Designing a minibinder against bacteriohemerythrin

How can a small helical protein cover exposed hydrophobic side chains while accommodating the charges around them? This site on bacteriohemerythrin poses that problem, with leucines, an isoleucine and two aromatic residues lying among lysines, arginines and a glutamate.

Target sequence: MEKFERIYWNPRYTVYDDVIDRQHQKLFAITNKLIDKYESDSEECYDVLSDLVEYLSEHFKTEQVVMMKLRFWAYEKHIKDHQRFIDKIEDFIKKYQNGQVCLTTEILTFLRDWIFSHTTKEDLKFGELLKISRRV

Starting binder, 91 residues: NEEKEEKKKEIIKEIIKFIITVFKDYEADDPDDEEVRDLIDKIIKKAKDLLEDFEKSGNWKKAKKELKKILKLLKKLFPDFGEFLLSILDQ

Co-folded model of the target and the binder:
Amino acid sequence: MEKFERIYWNPRYTVYDDVIDRQHQKLFAITNKLIDKYESDSEECYDVLSDLVEYLSEHFKTEQVVMMKLRFWAYEKHIKDHQRFIDKIEDFIKKYQNGQVCLTTEILTFLRDWIFSHTTKEDLKFGELLKISRRV
Amino acid sequence: NEEKEEKKKEIIKEIIKFIITVFKDYEADDPDDEEVRDLIDKIIKKAKDLLEDFEKSGNWKKAKKELKKILKLLKKLFPDFGEFLLSILDQ
């Protein structure tokens, strides 16, 4: 059985903030754990998915505070994107608990790719602003 | 002193580069708003011209003055963000 591709944090993905960088690393670890449980056909997949959502919510709150302090120009768009993603996962969890849906490779690919792209592409923009603001 | 002057040169350069890089892919909430598109294009053009002039001359005092004009245009689109960048530049 071929392994589902994992995501790994790299120093080039820094947003120049130690707290947010550590949170991104933890997000990658939780995402990989979800993949591990899915590949092993573990009943624990739901628990890990719930952990991911909870951690994402805490991480997004941290990001949003920093973005507000920097007056980040895309702040409102980021909040909407964050909420949209959380709502989608929470809706999936409710349907899964009711036996209406199953985790699939497609859903896992979506979650992994969204988390990776968001942290390494979208968050880098405010990371550059953080770098500038801390030079003063 | 030289260290303080070098920091100012770096801050000015980084803000100019940030404007060019981040706003070149800007997607407006209303894509048909020609006024917003024109202002973004103007800001990017001015920032690119300023970067070129600053890299040639090294005159950070002139570059700071010109960057303030660009940031005032940016403030028309993003008042809080523009004001934040102005505050960094004035430190």

All structures and binding effects described here are computed, and none has been tested by experiment.

Initially, binder helix 1 meets target Trp73 and the stretch from Glu128 to Val136, while helix 4 also reaches target Leu70, Arg71 and Phe72. Every edit is in the binder, and each variant is compared with the parent sequence, meaning the best design so far.

1. How does E14D+F81Q compare with the starting binder? It is predicted to bind better and becomes the parent sequence. Binder Glu14 sits near the like charge of target Glu128, whereas the shorter Asp14 forms salt bridges with target Lys131 and Arg135. On helix 4, Gln81 gives up the phenylalanine's contact with target Phe72 but hydrogen-bonds to the backbone of target Trp73. Either edit could account for the gain.

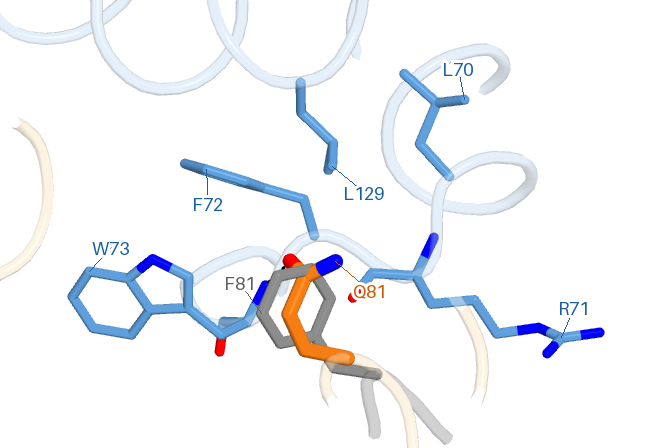
F81Q is shown near target Phe72, Trp73 and Leu129, with the old side chain gray, the new one orange and target residues blue. In every panel, a dashed line is a polar contact in that particular model; some don't hold up in repeat predictions, and the text doesn't count them.

2. Does D14E+V22A improve affinity? No, predicted affinity is about steady, and the parent sequence stays. Binder Glu14 keeps the bridge to target Lys131, loses the one to Arg135 and again approaches Glu128. Farther along helix 1, Ala22 still touches target Trp73 but not Lys125. These losses may be minor, or the edits may offset each other.

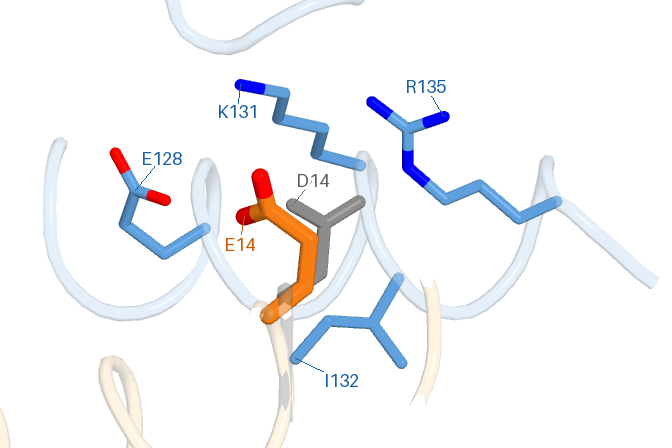
D14E is shown with target Glu128, Lys131 and Arg135.

3. In what direction, if any, does I11N+Q81M move binding? Sharply downward in the prediction, so both edits are dropped. In the parent sequence, Ile11 rests against target Arg135, and Gln81 makes a hydrogen bond to the target backbone that methionine cannot reproduce. Either loss might matter, but the variant cannot be placed reliably on the target, so its contacts are unknown.

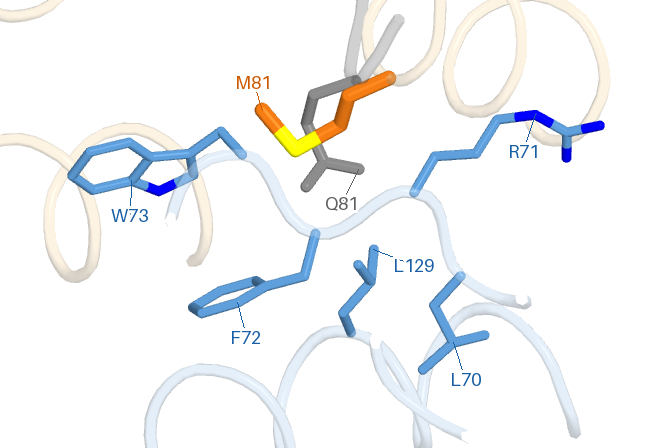
Q81M is shown with target Phe72, Trp73 and Leu129.

4. Is E10T+F23W expected to keep, gain or lose binding? It is expected to keep it, and neither edit is adopted. On helix 1, Thr10 touches target Arg135 without the glutamate's salt bridge, and Trp23 meets target Trp73 as phenylalanine does. Neither that bridge nor a larger ring appears decisive.

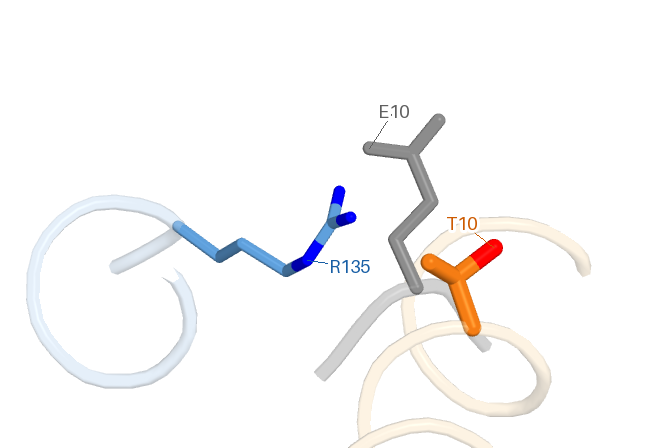
E10T is shown beside target Arg135.

5. Would I regret ordering I15M+S87E? No, modeled binding improves, and both edits carry forward. Binder Met15 lies against target Ile132, as isoleucine does. On helix 4, Ser87 has no lasting target contact, but Glu87 forms a salt bridge with target Arg71, and binder Ile88 also picks up target Ser133. The new charge pair is a plausible cause, though it is not tested alone.

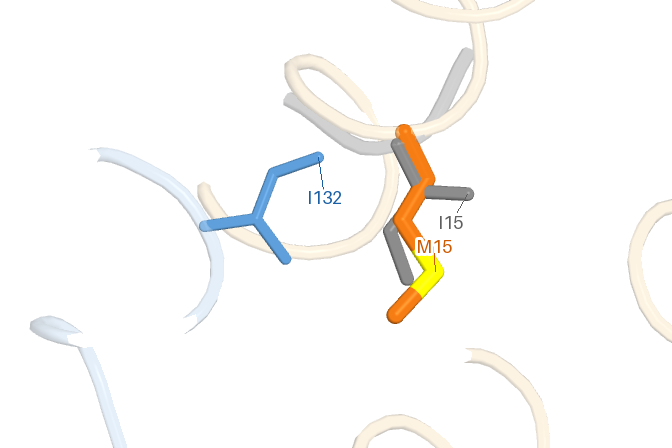
I15M is shown beside target Ile132.

6. How does K7R+V22A measure up to the parent sequence? It outperforms it in predicted affinity and replaces it. Binder Arg7 stays against target Arg135 but loses the lysine's hydrogen bond to that backbone. Binder Ala22 keeps target Trp73 and releases Lys125. Meanwhile, binder Gln81 gains a hydrogen bond to the backbone of target Leu70, so the benefit may come from a small shift in seating.

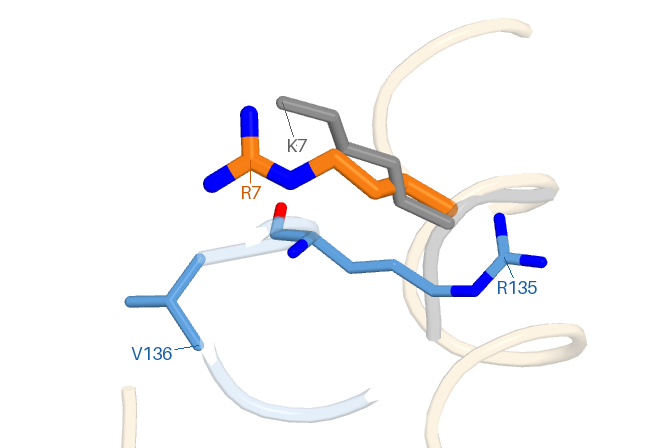
K7R is shown with target Arg135 and Val136.

7. Does R7V+D14Q+E87Q raise affinity? No, computed affinity drops, and the edits are discarded. Binder Val7 loses touch with target Arg135, and the two glutamines only graze the target. The acids' bridges to target Lys131, Arg135 and Arg71 vanish, as does the one from binder Glu10 to target Arg135. Neutral amides seem poor substitutes for acids opposite these basic residues.

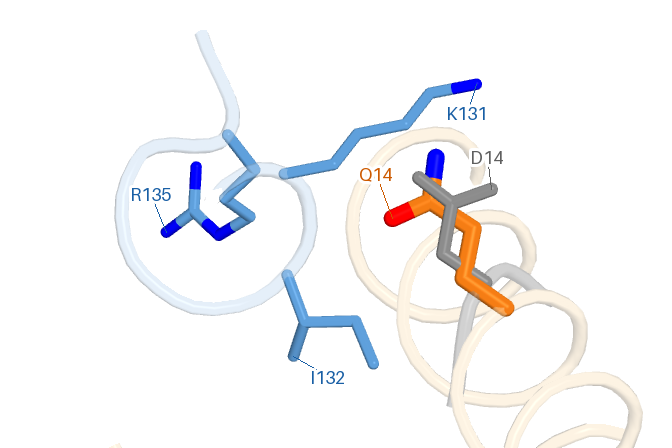
D14Q is shown with target Lys131, Ile132 and Arg135.

8. Which way, if any, does D14E+D80G shift binding? Predicted binding stays roughly put, and the parent sequence is unchanged. Binder Glu14 again bridges only to target Lys131 and sits near Glu128. On helix 4, Gly80 gives up most of the aspartate's contact with target Arg71. A few other contacts also lapse, so the contacts alone do not explain the tolerance.

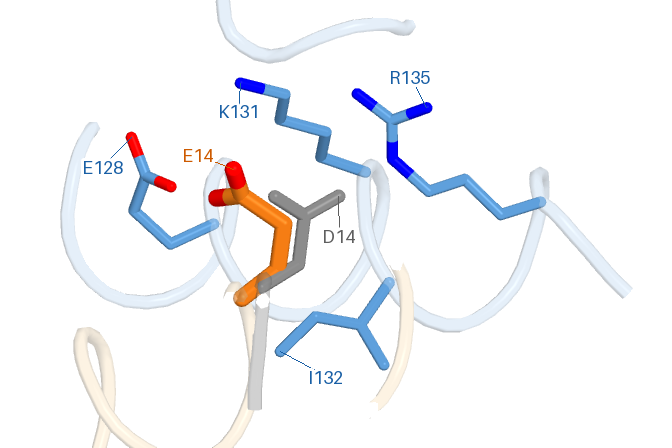
D14E is shown among target Glu128, Lys131, Ile132 and Arg135.

9. Should D14W+E87D keep, gain or lose binding? It is predicted to lose binding and is set aside. Binder Trp14 covers target Lys131, Ile132 and Arg135 but cannot form the aspartate's salt bridges. Binder Asp87 keeps its charge yet loses target Arg71, probably because it is one carbon shorter. Binder Arg7 also nears the like charge of target Arg135. Added bulk apparently does not repay the lost charge pairs.

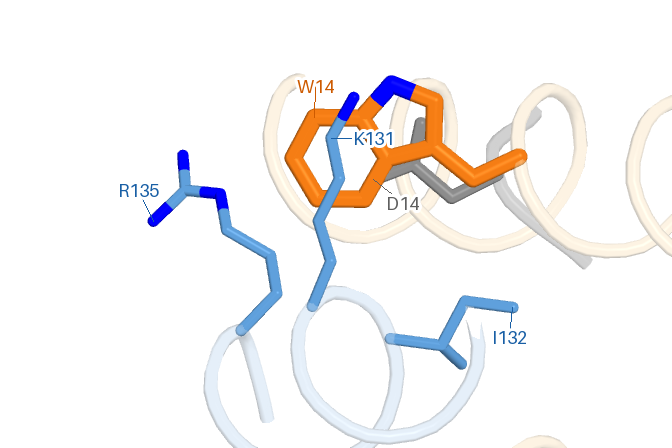
D14W is shown with target Lys131, Ile132 and Arg135.

10. Is I11E+A22G an order I would regret? Probably, since modeled binding gets worse, and the parent sequence stays. Binder Glu11 touches target Arg135, as isoleucine does, without forming a salt bridge. Binder Gly22 trades side-chain contact with target Trp73 for a backbone hydrogen bond. Binder Asp25 gains a bridge to target Lys125, but binder Arg7, Glu10 and Gln81 each lose a contact. Reduced nonpolar surface or a more flexible helix could be responsible.

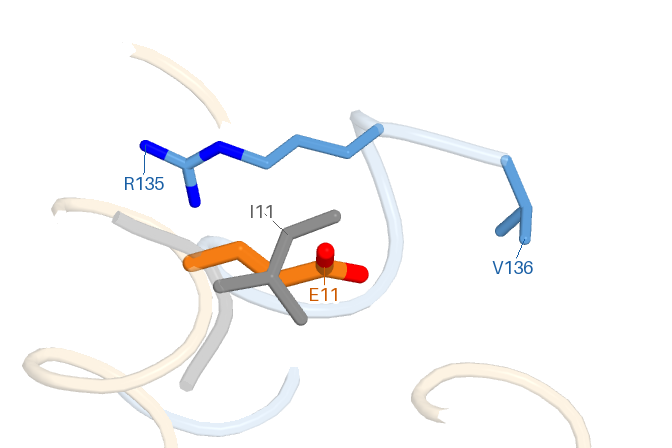
I11E is shown with target Arg135 and Val136.

11. How does E10L+T21N+K64E compare with the parent sequence? It matches it closely in predicted affinity and is not kept. Binder Leu10 lies along target Arg135 without a salt bridge, again suggesting that this position needs no charge. Binder Asn21 merely brushes target Glu128, and position 64, on helix 3, stays out of the interface.

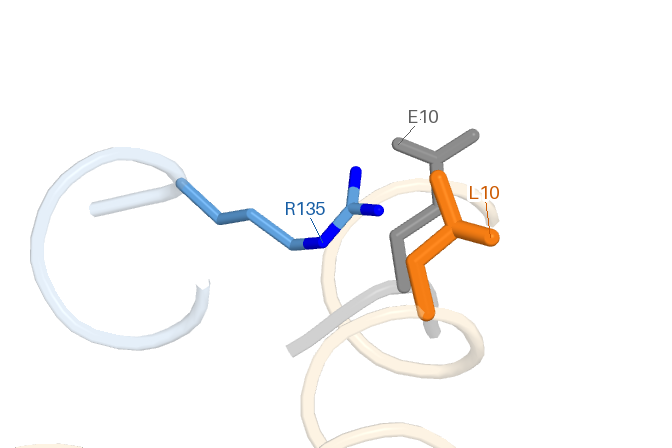
E10L is shown beside target Arg135.

12. Does E10L+D80G+I88L improve affinity? Yes, predicted affinity improves, and all three edits are kept. Binder Leu10 retains contact with target Arg135 without the bridge, while binder Gly80 scarcely reaches target Arg71. On helix 4, Leu88 keeps target Ser133 and Val136 but leaves Ile132, and binder Ile11 gains target Val136. E10L and D80G each appear in earlier neutral variants, which hints at a role for Leu88 without isolating it.

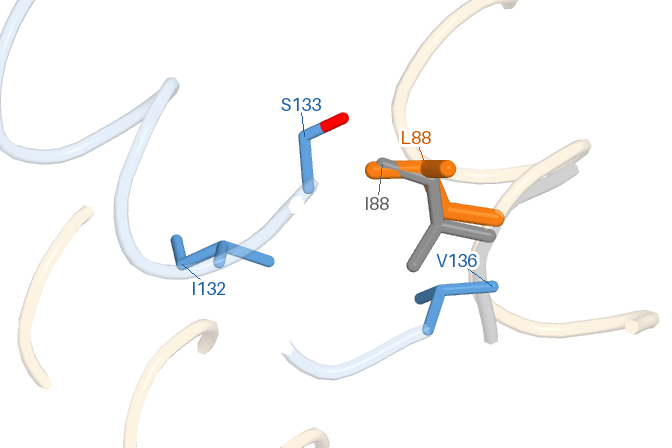
I88L is shown with target Ile132, Ser133 and Val136.

13. In what direction, if any, does L10A+F78A take binding? Downward, by prediction, so neither edit stays. Binder Ala10 still touches target Arg135, but Ala78, in a binder loop, nearly loses the contact that phenylalanine makes with target Trp73. Removing that aromatic partner seems the likelier cost, and new contacts along helix 1 apparently do not cover it.

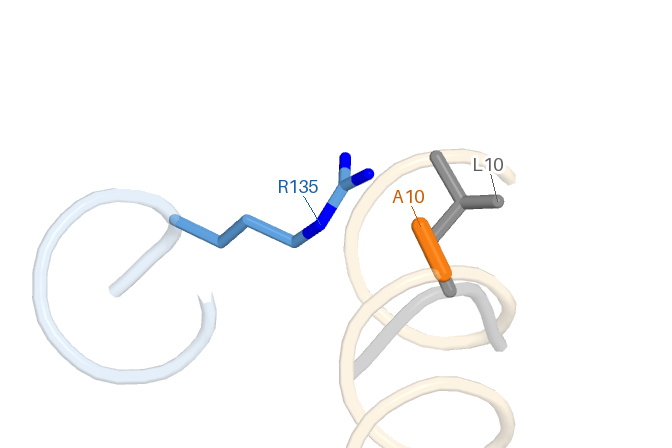
L10A is shown beside target Arg135.

14. Is I11V+D38R+G82A likely to keep, gain or lose binding? It is expected to gain, and it becomes the parent sequence. Binder Val11 touches target Arg135 and Val136 just as isoleucine does. Positions 38 on helix 2 and 82 on helix 4 make no persistent target contact before or after. The contacts do not explain the gain, although alanine may steady the helix better than glycine.

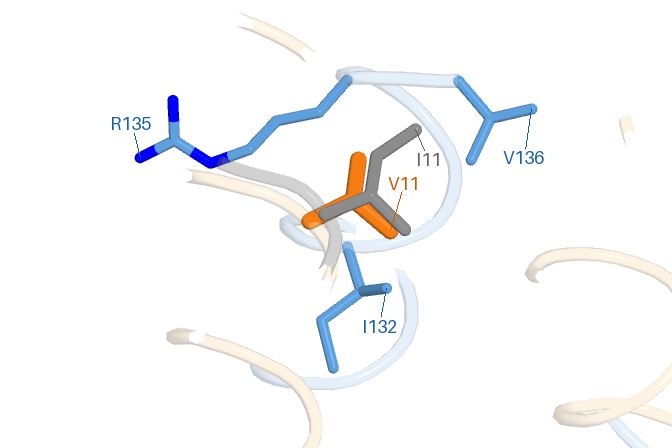
I11V is shown with target Ile132, Arg135 and Val136.

15. Would ordering F23G+D29E+D90L be a cause for regret? No, computed binding improves, and the edits carry forward. Binder Gly23 gives up target Trp73, which binder Asp25 now touches. The longer Glu29 on helix 1 reaches target Lys77, while binder position 90 remains off the interface. Binder Glu83 gains a salt bridge to target Arg71, though binder Asp14 and Phe18 each lose a contact. The benefit may lie in this overall rearrangement.

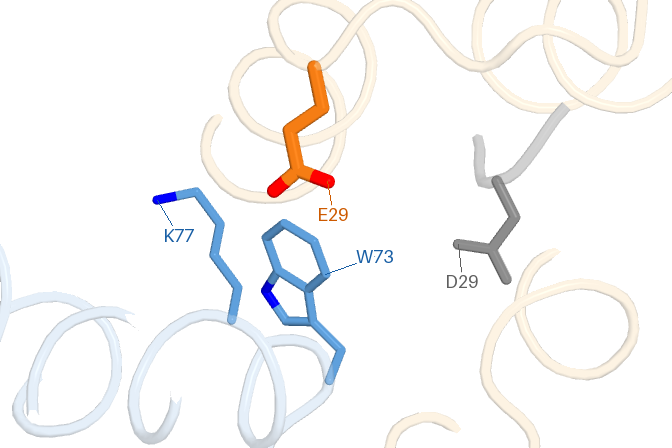
D29E is shown with target Trp73 and Lys77, with the old binder laid onto the new pose.

16. How does F18W+E29R+E87D fare against the parent sequence? It falls far short in predicted affinity and is discarded. Binder Trp18 leaves target Phe72, keeps Leu129 and adds Trp73, Glu128, Ile132 and a hydrogen bond to the Lys125 backbone. Binder Arg29 adds contact with target Trp73 but brings a positive side chain beside Lys77. Binder Asp87 again loses target Arg71. That lost bridge may contribute, as in variant 9, and extra contacts evidently guarantee no gain.

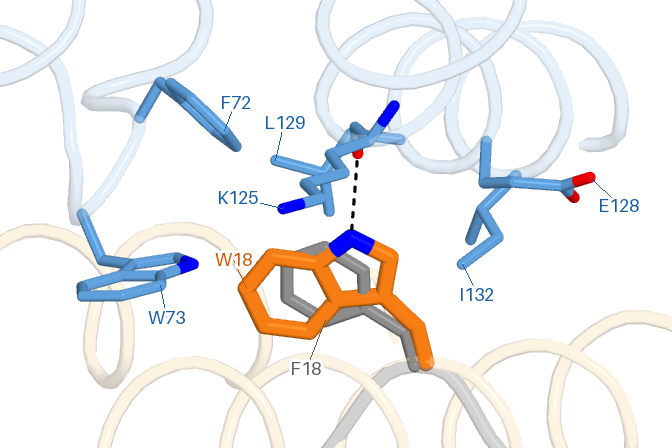
F18W is shown with target Phe72, Trp73, Lys125, Glu128, Leu129 and Ile132.

The best design overall is variant 15, which has a confidently modeled interface and is predicted to bind far better than the starting binder.

Final sequence: NEEKEERKKLVIKDMIKFIITAGKDYEAEDPDDEEVRRLIDKIIKKAKDLLEDFEKSGNWKKAKKELKKILKLLKKLFPGQAEFLLELLLQ

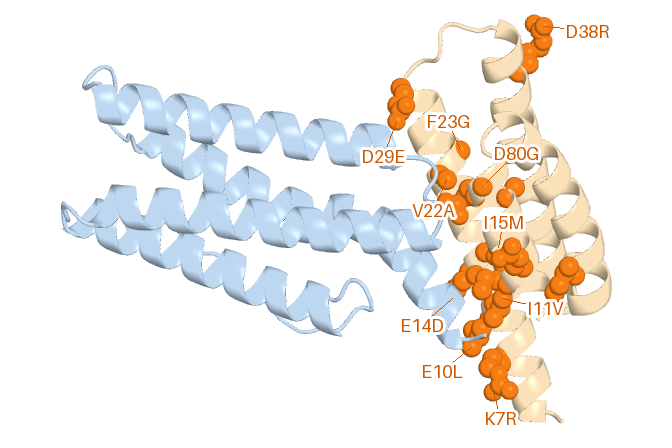
The whole final complex is shown with the target pale blue, the binder pale orange and side chains that differ from the start as orange spheres.

What does this target want from a binder? The predictions favor acids of suitable length opposite its arginines: binder Asp14 facing target Arg135, and binder Glu83 and Glu87 facing target Arg71. They also favor nonpolar cover, with binder Phe78 on target Trp73, Phe18 on target Phe72 and Leu129, and Phe84 on target Leu70. Binder Leu10, Val11, Met15 and Leu88 cover the target from Ile132 to Val136. Beside target Trp73, the binder's small Ala22 fits and its Gln81 supplies a hydrogen bond to the target backbone.

The predictions disfavor variants that remove the charge at binder position 14, where glutamate is tolerated, or that shorten or neutralize Glu87. They also disfavor those with a polar residue at 11, glycine at 22, alanine at 78, methionine at 81, or tryptophan at 18 alongside arginine at 29. Because every variant combines edits, each of these preferences remains an inference.